# Mutations in a minibinder against a bacterial MPN domain-containing protein

The site on this bacterial MPN domain-containing protein posed a mixed chemical problem: a binder had to cover exposed hydrophobic side chains on a helix, accommodate the basic residues beside them, and meet neighbouring loops rich in acidic and polar groups.

Target sequence: MINEYKLVIPKSIKEQLFEHALSINPIESCGYLGGKDGEVTVFYPMTNVDNSPEHFSFDPKEQFATVKSARNEGLSLIGVYHSHPETPARLSDEDLKLFNDPDPVYIIVSLKNEKPDMAGFKIFKEDENTIEVHKVNLIERGD

Starting 63-residue minibinder: GNWKNLRINEESKDEFIQKMLRVALRIANSDGLKYERVDDPERGVYYDFFIDMDALIDEVEAE

Backbone model:
Amino acid sequence: MINEYKLVIPKSIKEQLFEHALSINPIESCGYLGGKDGEVTVFYPMTNVDNSPEHFSFDPKEQFATVKSARNEGLSLIGVYHSHPETPARLSDEDLKLFNDPDPVYIIVSLKNEKPDMAGFKIFKEDENTIEVHKVNLIERGD
Amino acid sequence: GNWKNLRINEESKDEFIQKMLRVALRIANSDGLKYERVDDPERGVYYDFFIDMDALIDEVEAE
């Protein structure tokens, strides 16, 4: 079959991601997206503890708090977002090395061009040498 | 389970392990404490802990 992965993102949340990415450019921004049934309902902005324009890591204390918040609201963390200040919205070799959780959609916001854009991916690693990447259809829904 | 990767730098590693040892009995029964040491040329040494976050939250909130 031809289609696999979709994620619904409200326009207001997409705008929050772009605003967040722009606000700390040229440092990579990052965060979690919470939701259920393939629909994002909340954005959890996170601190990039690497403080780097080229990679990010979450603060473990913020991760714990975010997982707890999502659980208390009956949501799952269905997305992981980060920005690329200078490169396209594509998974780099560095991204693929660092992404170990198969559950979320990985969303990249690119600020390379004047207008931000974004793309989404599902990543499955069976081992170090076997990585499957699937493009996700990001569906914007008006609020 | 709700497994997440917590990435711990070299400086915090010993403190993190001490905290996990305080709950290790319950996490060990759930396979909650797995980790990998990574020596990255750009980032230095860090530790990827793979943790069942539901088990961890339950342990922290017990008592």

No candidate was made or assayed, and all structures and binding outcomes were computed. Each candidate was built from, and compared with, the best design so far, called the template. Mutations always refer to the binder.

## N5->D

In the N5->D variant, predicted recognition of the target was poorer than in the template. N5, on the first strand, had hydrogen-bonded to target N100 and, through its backbone, to target Q63. The candidate could not be placed reliably, leaving the cause unclear, and was dropped.

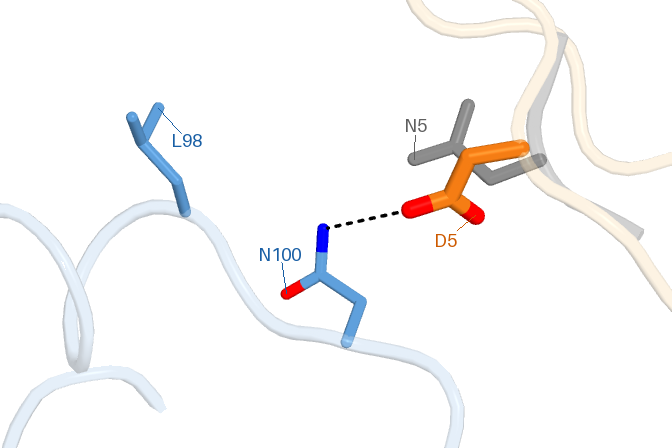
N5->D near target L98 and N100, with the old side chain gray, the new one orange and target residues blue. Dashes in these pictures mark polar contacts in a single prediction; the text follows the consensus of the predictions, so the two can differ.

## I8->W and D54->E

All told, this candidate was predicted to bind much more weakly. Binder I8 had rested against target P60, while D54, on the second helix, had formed a salt bridge with target R71. The larger replacements may have fitted poorly, but no dependable pose emerged and neither was tried alone. The template stood.

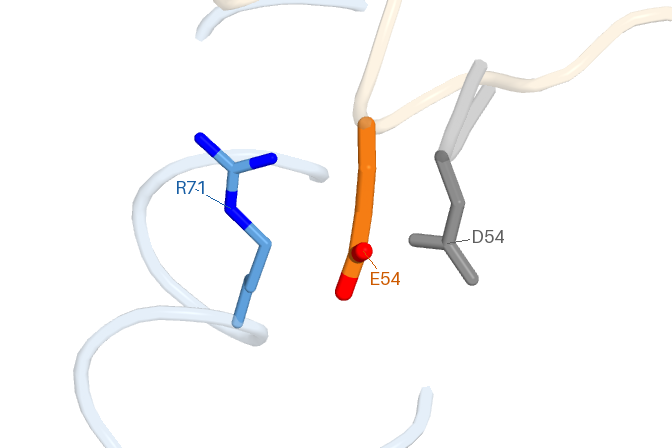
D54->E beside target R71.

## L56->F

Modelled with the target, the L56->F variant was seemingly a weaker binder. The second-helix leucine had packed against target F64. An aromatic ring could in principle have stacked there, but the candidate had no convincing pose and was discarded.

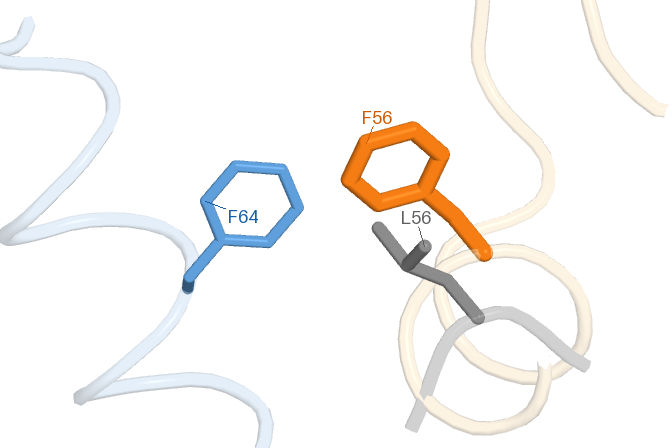
L56->F beside target F64.

## R43->Q and D54->N

Predicted recognition was far poorer with this pair. R43, on the third strand, had formed salt bridges with target D50 and E94, hydrogen-bonded to target H55 and packed against target H55 and L98. Neutral amides could preserve neither those bridges nor the one from binder D54 to target R71, a plausible cost, although the pose was uncertain. Neither mutation was kept.

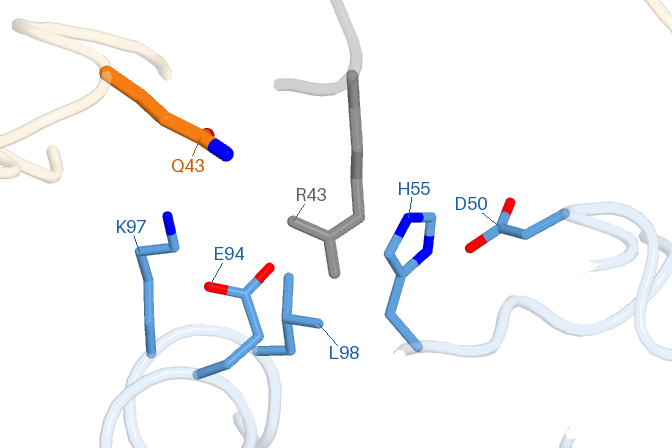
R43->Q, laid onto the template's pose, with target D50, H55, E94, K97 and L98.

## N5->E and D54->N

Overall, this candidate was expected to bind far more weakly. It added charge where the binder had met target Q63 and N100, and removed charge opposite target R71. It lacked a reliable pose and was rejected, with the two effects unresolved.

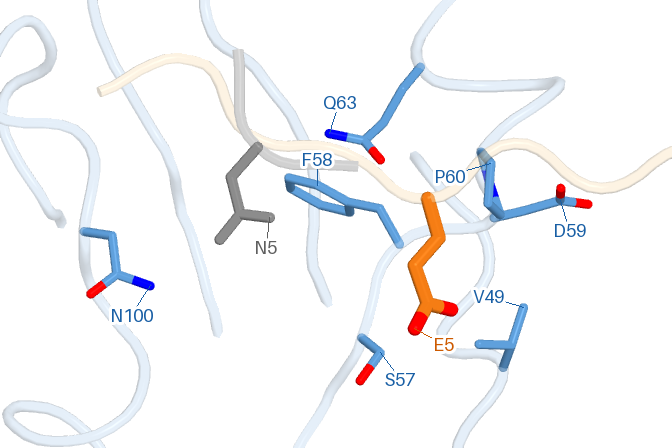
N5->E, laid onto the template's pose, with target V49, S57, F58, D59, P60, Q63 and N100.

## N5->Q and M53->F

As modelled, this candidate appeared to be a weaker binder. Glutamine lengthened the amide side chain that had reached target N100, and phenylalanine replaced a flexible methionine lying against target F64 and V67. Either might have spoiled the fit, but the placement was too uncertain to tell. The template was retained.

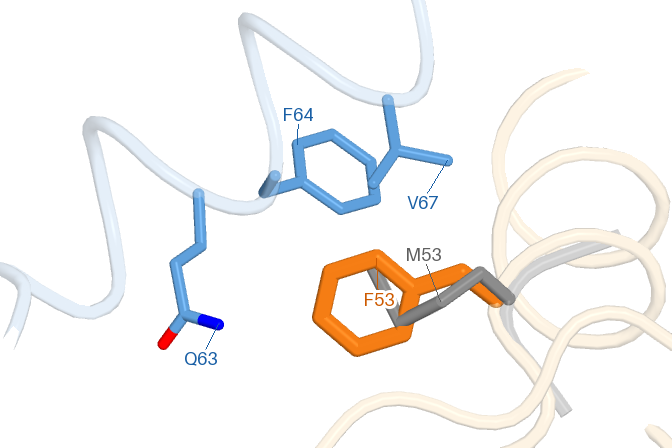
M53->F with target Q63, F64 and V67.

## L56->H

In the L56->H variant, predicted recognition was greatly improved. Histidine gave up the leucine's packing against target F64 and found no stable partner, and the binder shifted. Binder K4 traded its salt bridge with target D101 for one with target D103, while packing against the former, and binder R7 gained a hydrogen bond to target S57. Binder N5 lost its bond to target N100, and binder L6 left target Q63. The benefit therefore seemed indirect. This candidate became the template.

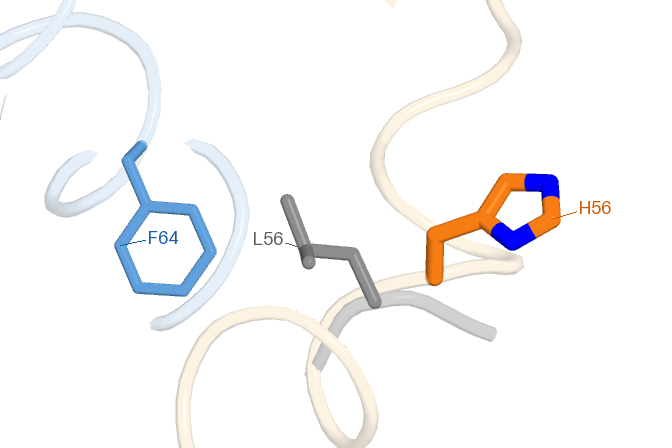
L56->H beside target F64.

## F50->R and I57->D

Taken together, these mutations were predicted to weaken binding greatly. Binder F50 had lain against target N100 and D101, and binder I57 among target F64, V67, K68 and R71. Burying charges in place of these hydrophobic groups was probably costly, though no trustworthy pose showed it. Both were abandoned.

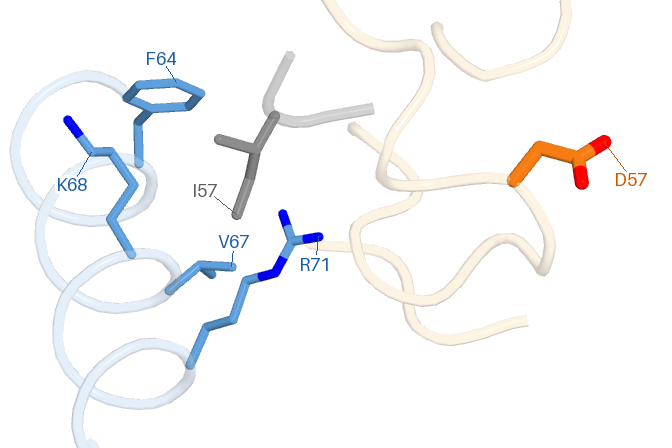
I57->D, laid onto the template's pose, with target F64, V67, K68 and R71.

## W3->F, N5->D and E15->P

Modelled in the complex, this candidate was seemingly a stronger binder. W3 had hydrogen-bonded to target Y32 and packed against target Q63, whereas F3 only grazed that region. Binder D5 kept the backbone bond to target Q63, added hydrogen bonds to the backbone of target N100 and D101, and made a further hydrogen bond and packing contact with target N100. Binder position 15 had no lasting contact before or after.

Carboxylates readily accept hydrogen bonds from backbone amides, which may have helped. However, N5->D alone had fared worse in the starting design, so any benefit apparently depended on context. All three mutations were carried forward.

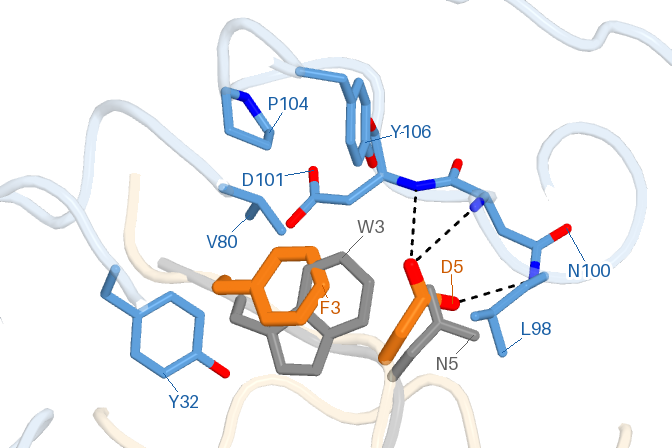
W3->F and N5->D with target Y32, V80, L98, N100, D101, P104 and Y106.

## P41->K

In the P41->K variant, predicted recognition was about equal to the template's. Neither residue at this loop position made a persistent target contact, consistent with the lack of effect. Proline stayed.

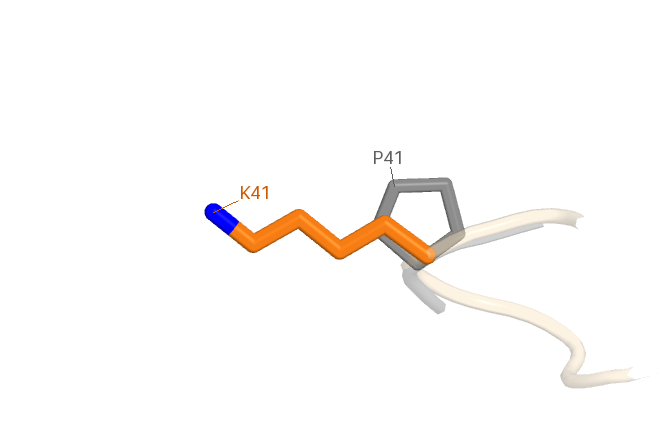
P41->K, with no target residue close enough to be drawn.

## F50->H and I57->Y

All told, this candidate was computed to bind more weakly. Binder H50 packed against and hydrogen-bonded to target N100 but lost contact with target D101, while binder Y57 kept the isoleucine's partners. Binder D58 gained a salt bridge with target R71, and binder E61 stopped packing against target K68. Lost packing may have outweighed the new polar contacts. The template was unchanged.

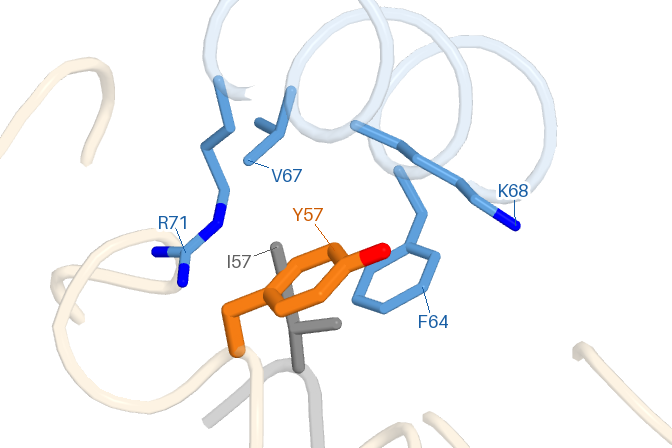
I57->Y with target F64, V67, K68 and R71.

## I8->S, F16->M and D58->P

This candidate was modelled as a much weaker binder. Binder I8 had covered target P60, F16 on the first helix had packed against target K61 and F64, and D58 had only brushed target R71. Reduced hydrophobic cover or a proline distorting the second helix could have been responsible, but the pose was unresolved. None was adopted.

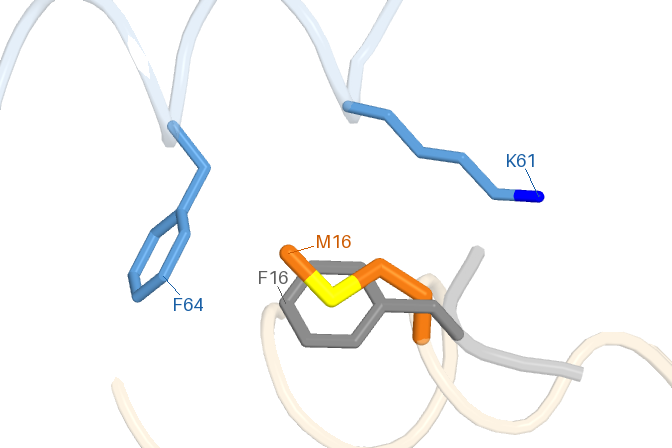
F16->M with target K61 and F64.

## E61->R

With E61->R, predicted recognition was poorer. The glutamate had packed against target F64 and K68 and formed a salt bridge with the latter. Arginine lost these contacts and placed a positive charge near that lysine, suggesting repulsion. Glutamate was retained.

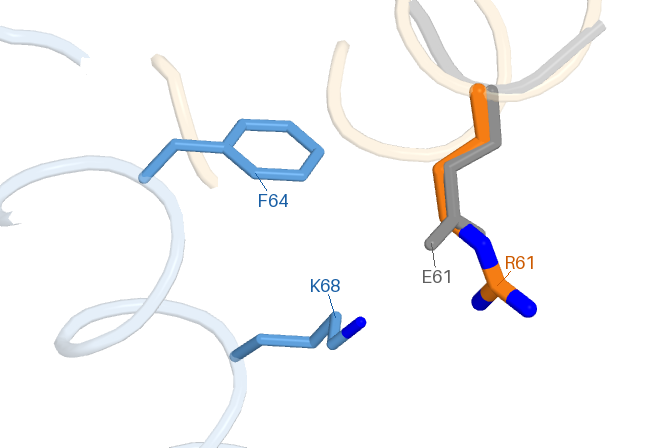
E61->R with target F64 and K68.

## N2->D and R7->K

On balance, this candidate was predicted to bind far more weakly. Binder position 2 lost its hydrogen bond to the backbone of target L77, and K7 lost the arginine's bond to target S57, merely skimming target N100. As the binder shifted, its K4 left target D101 and D103, and its M53 replaced its D54 against target V67. The lost hydrogen bonds may have held the first strand in position. The candidate was set aside.

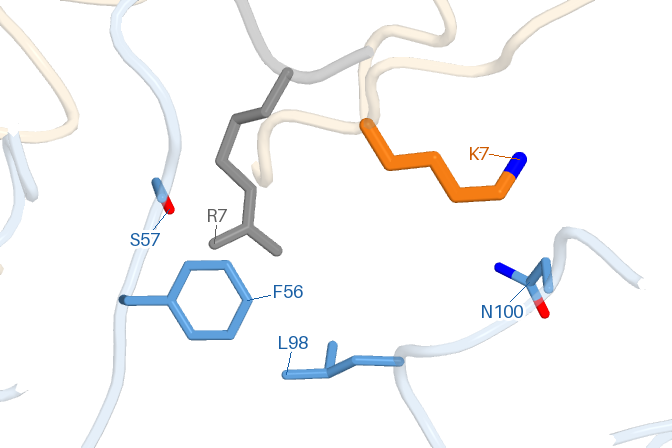
R7->K with target F56, S57, L98 and N100.

## F50->H and E61->F

In the modelled complex, this candidate seemed a far weaker binder. Binder H50 again touched target N100 but not D101. Binder F61 packed against target F64, A65 and K68, at the cost of the salt bridge. Binder L6 gained contact with target F64, and binder R7 added contacts with target F56 and S57, but binder K4 left target D101 and D103, and binder F16 left target F64. The additions apparently did not offset the losses, and the template stood.

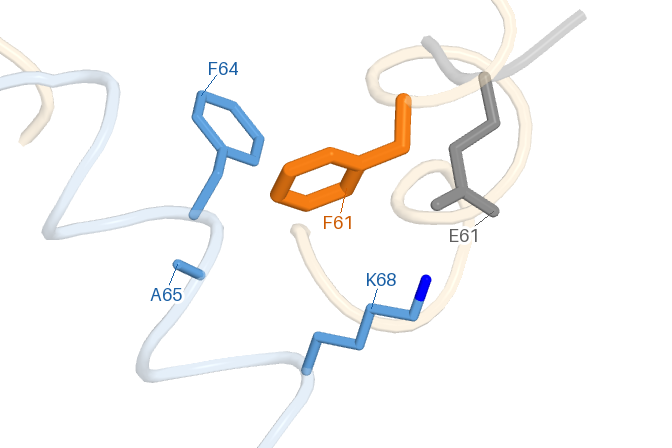
E61->F with target F64, A65 and K68.

## A55->E and H56->L

In this variant, predicted recognition was greatly improved. Binder position 55 engaged the target neither before nor after, and the restored L56 scarcely reached target F64. Binder K4 moved its salt bridge from target D103 back to D101 and now packed against target Y32 and L77 instead of D101, while binder D54 left target V67. These contacts did not readily explain the gain, especially as the opposite exchange at position 56 had helped earlier. Both mutations were kept.

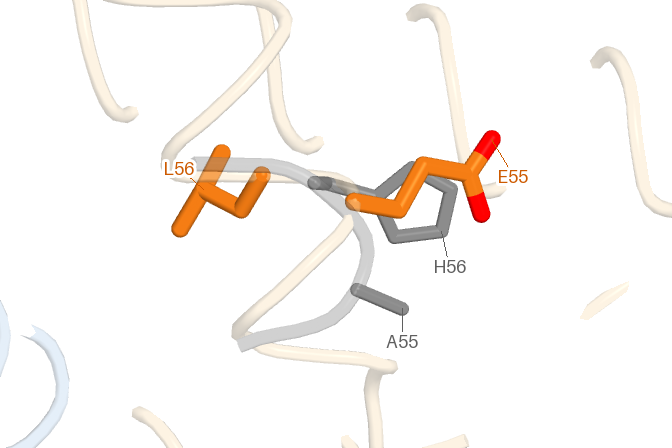
H56->L and A55->E, with no target residue close enough to be drawn.

## Final design: W3->F, N5->D, E15->P and A55->E

This last candidate was the best overall and was predicted to bind far better than the starting design.

Final sequence: GNFKDLRINEESKDPFIQKMLRVALRIANSDGLKYERVDDPERGVYYDFFIDMDELIDEVEAE

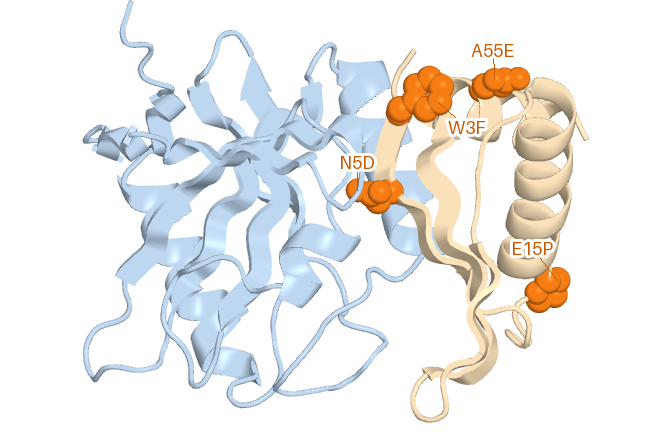
The final complex, with the target pale blue, the binder pale orange and side chains that differ from the start as orange spheres.

The predictions favored hydrophobic cover of target P60, F64 and V67, supplied by binder L6, I8, F16, I17, M20, M53, I57 and V60. Complementary charges surrounded this core: binder D14 met target K61, binder E61 met target K68, and binder D54 and D58 met target R71, while binder K4 paired with target D101 and binder R43 with target D50 and E94. Along the target's loops, the favored design placed R7 at target S57, and D5 and F50 at target N100 and D101.

The predictions disfavored reversing the charge of binder E61. They also disfavored combinations that altered binder D54, neutralized R43, replaced N2 and R7, or put polar residues at binder positions 8, 50 or 57. Preferences at binder positions 5 and 56 appeared to depend on the surrounding sequence.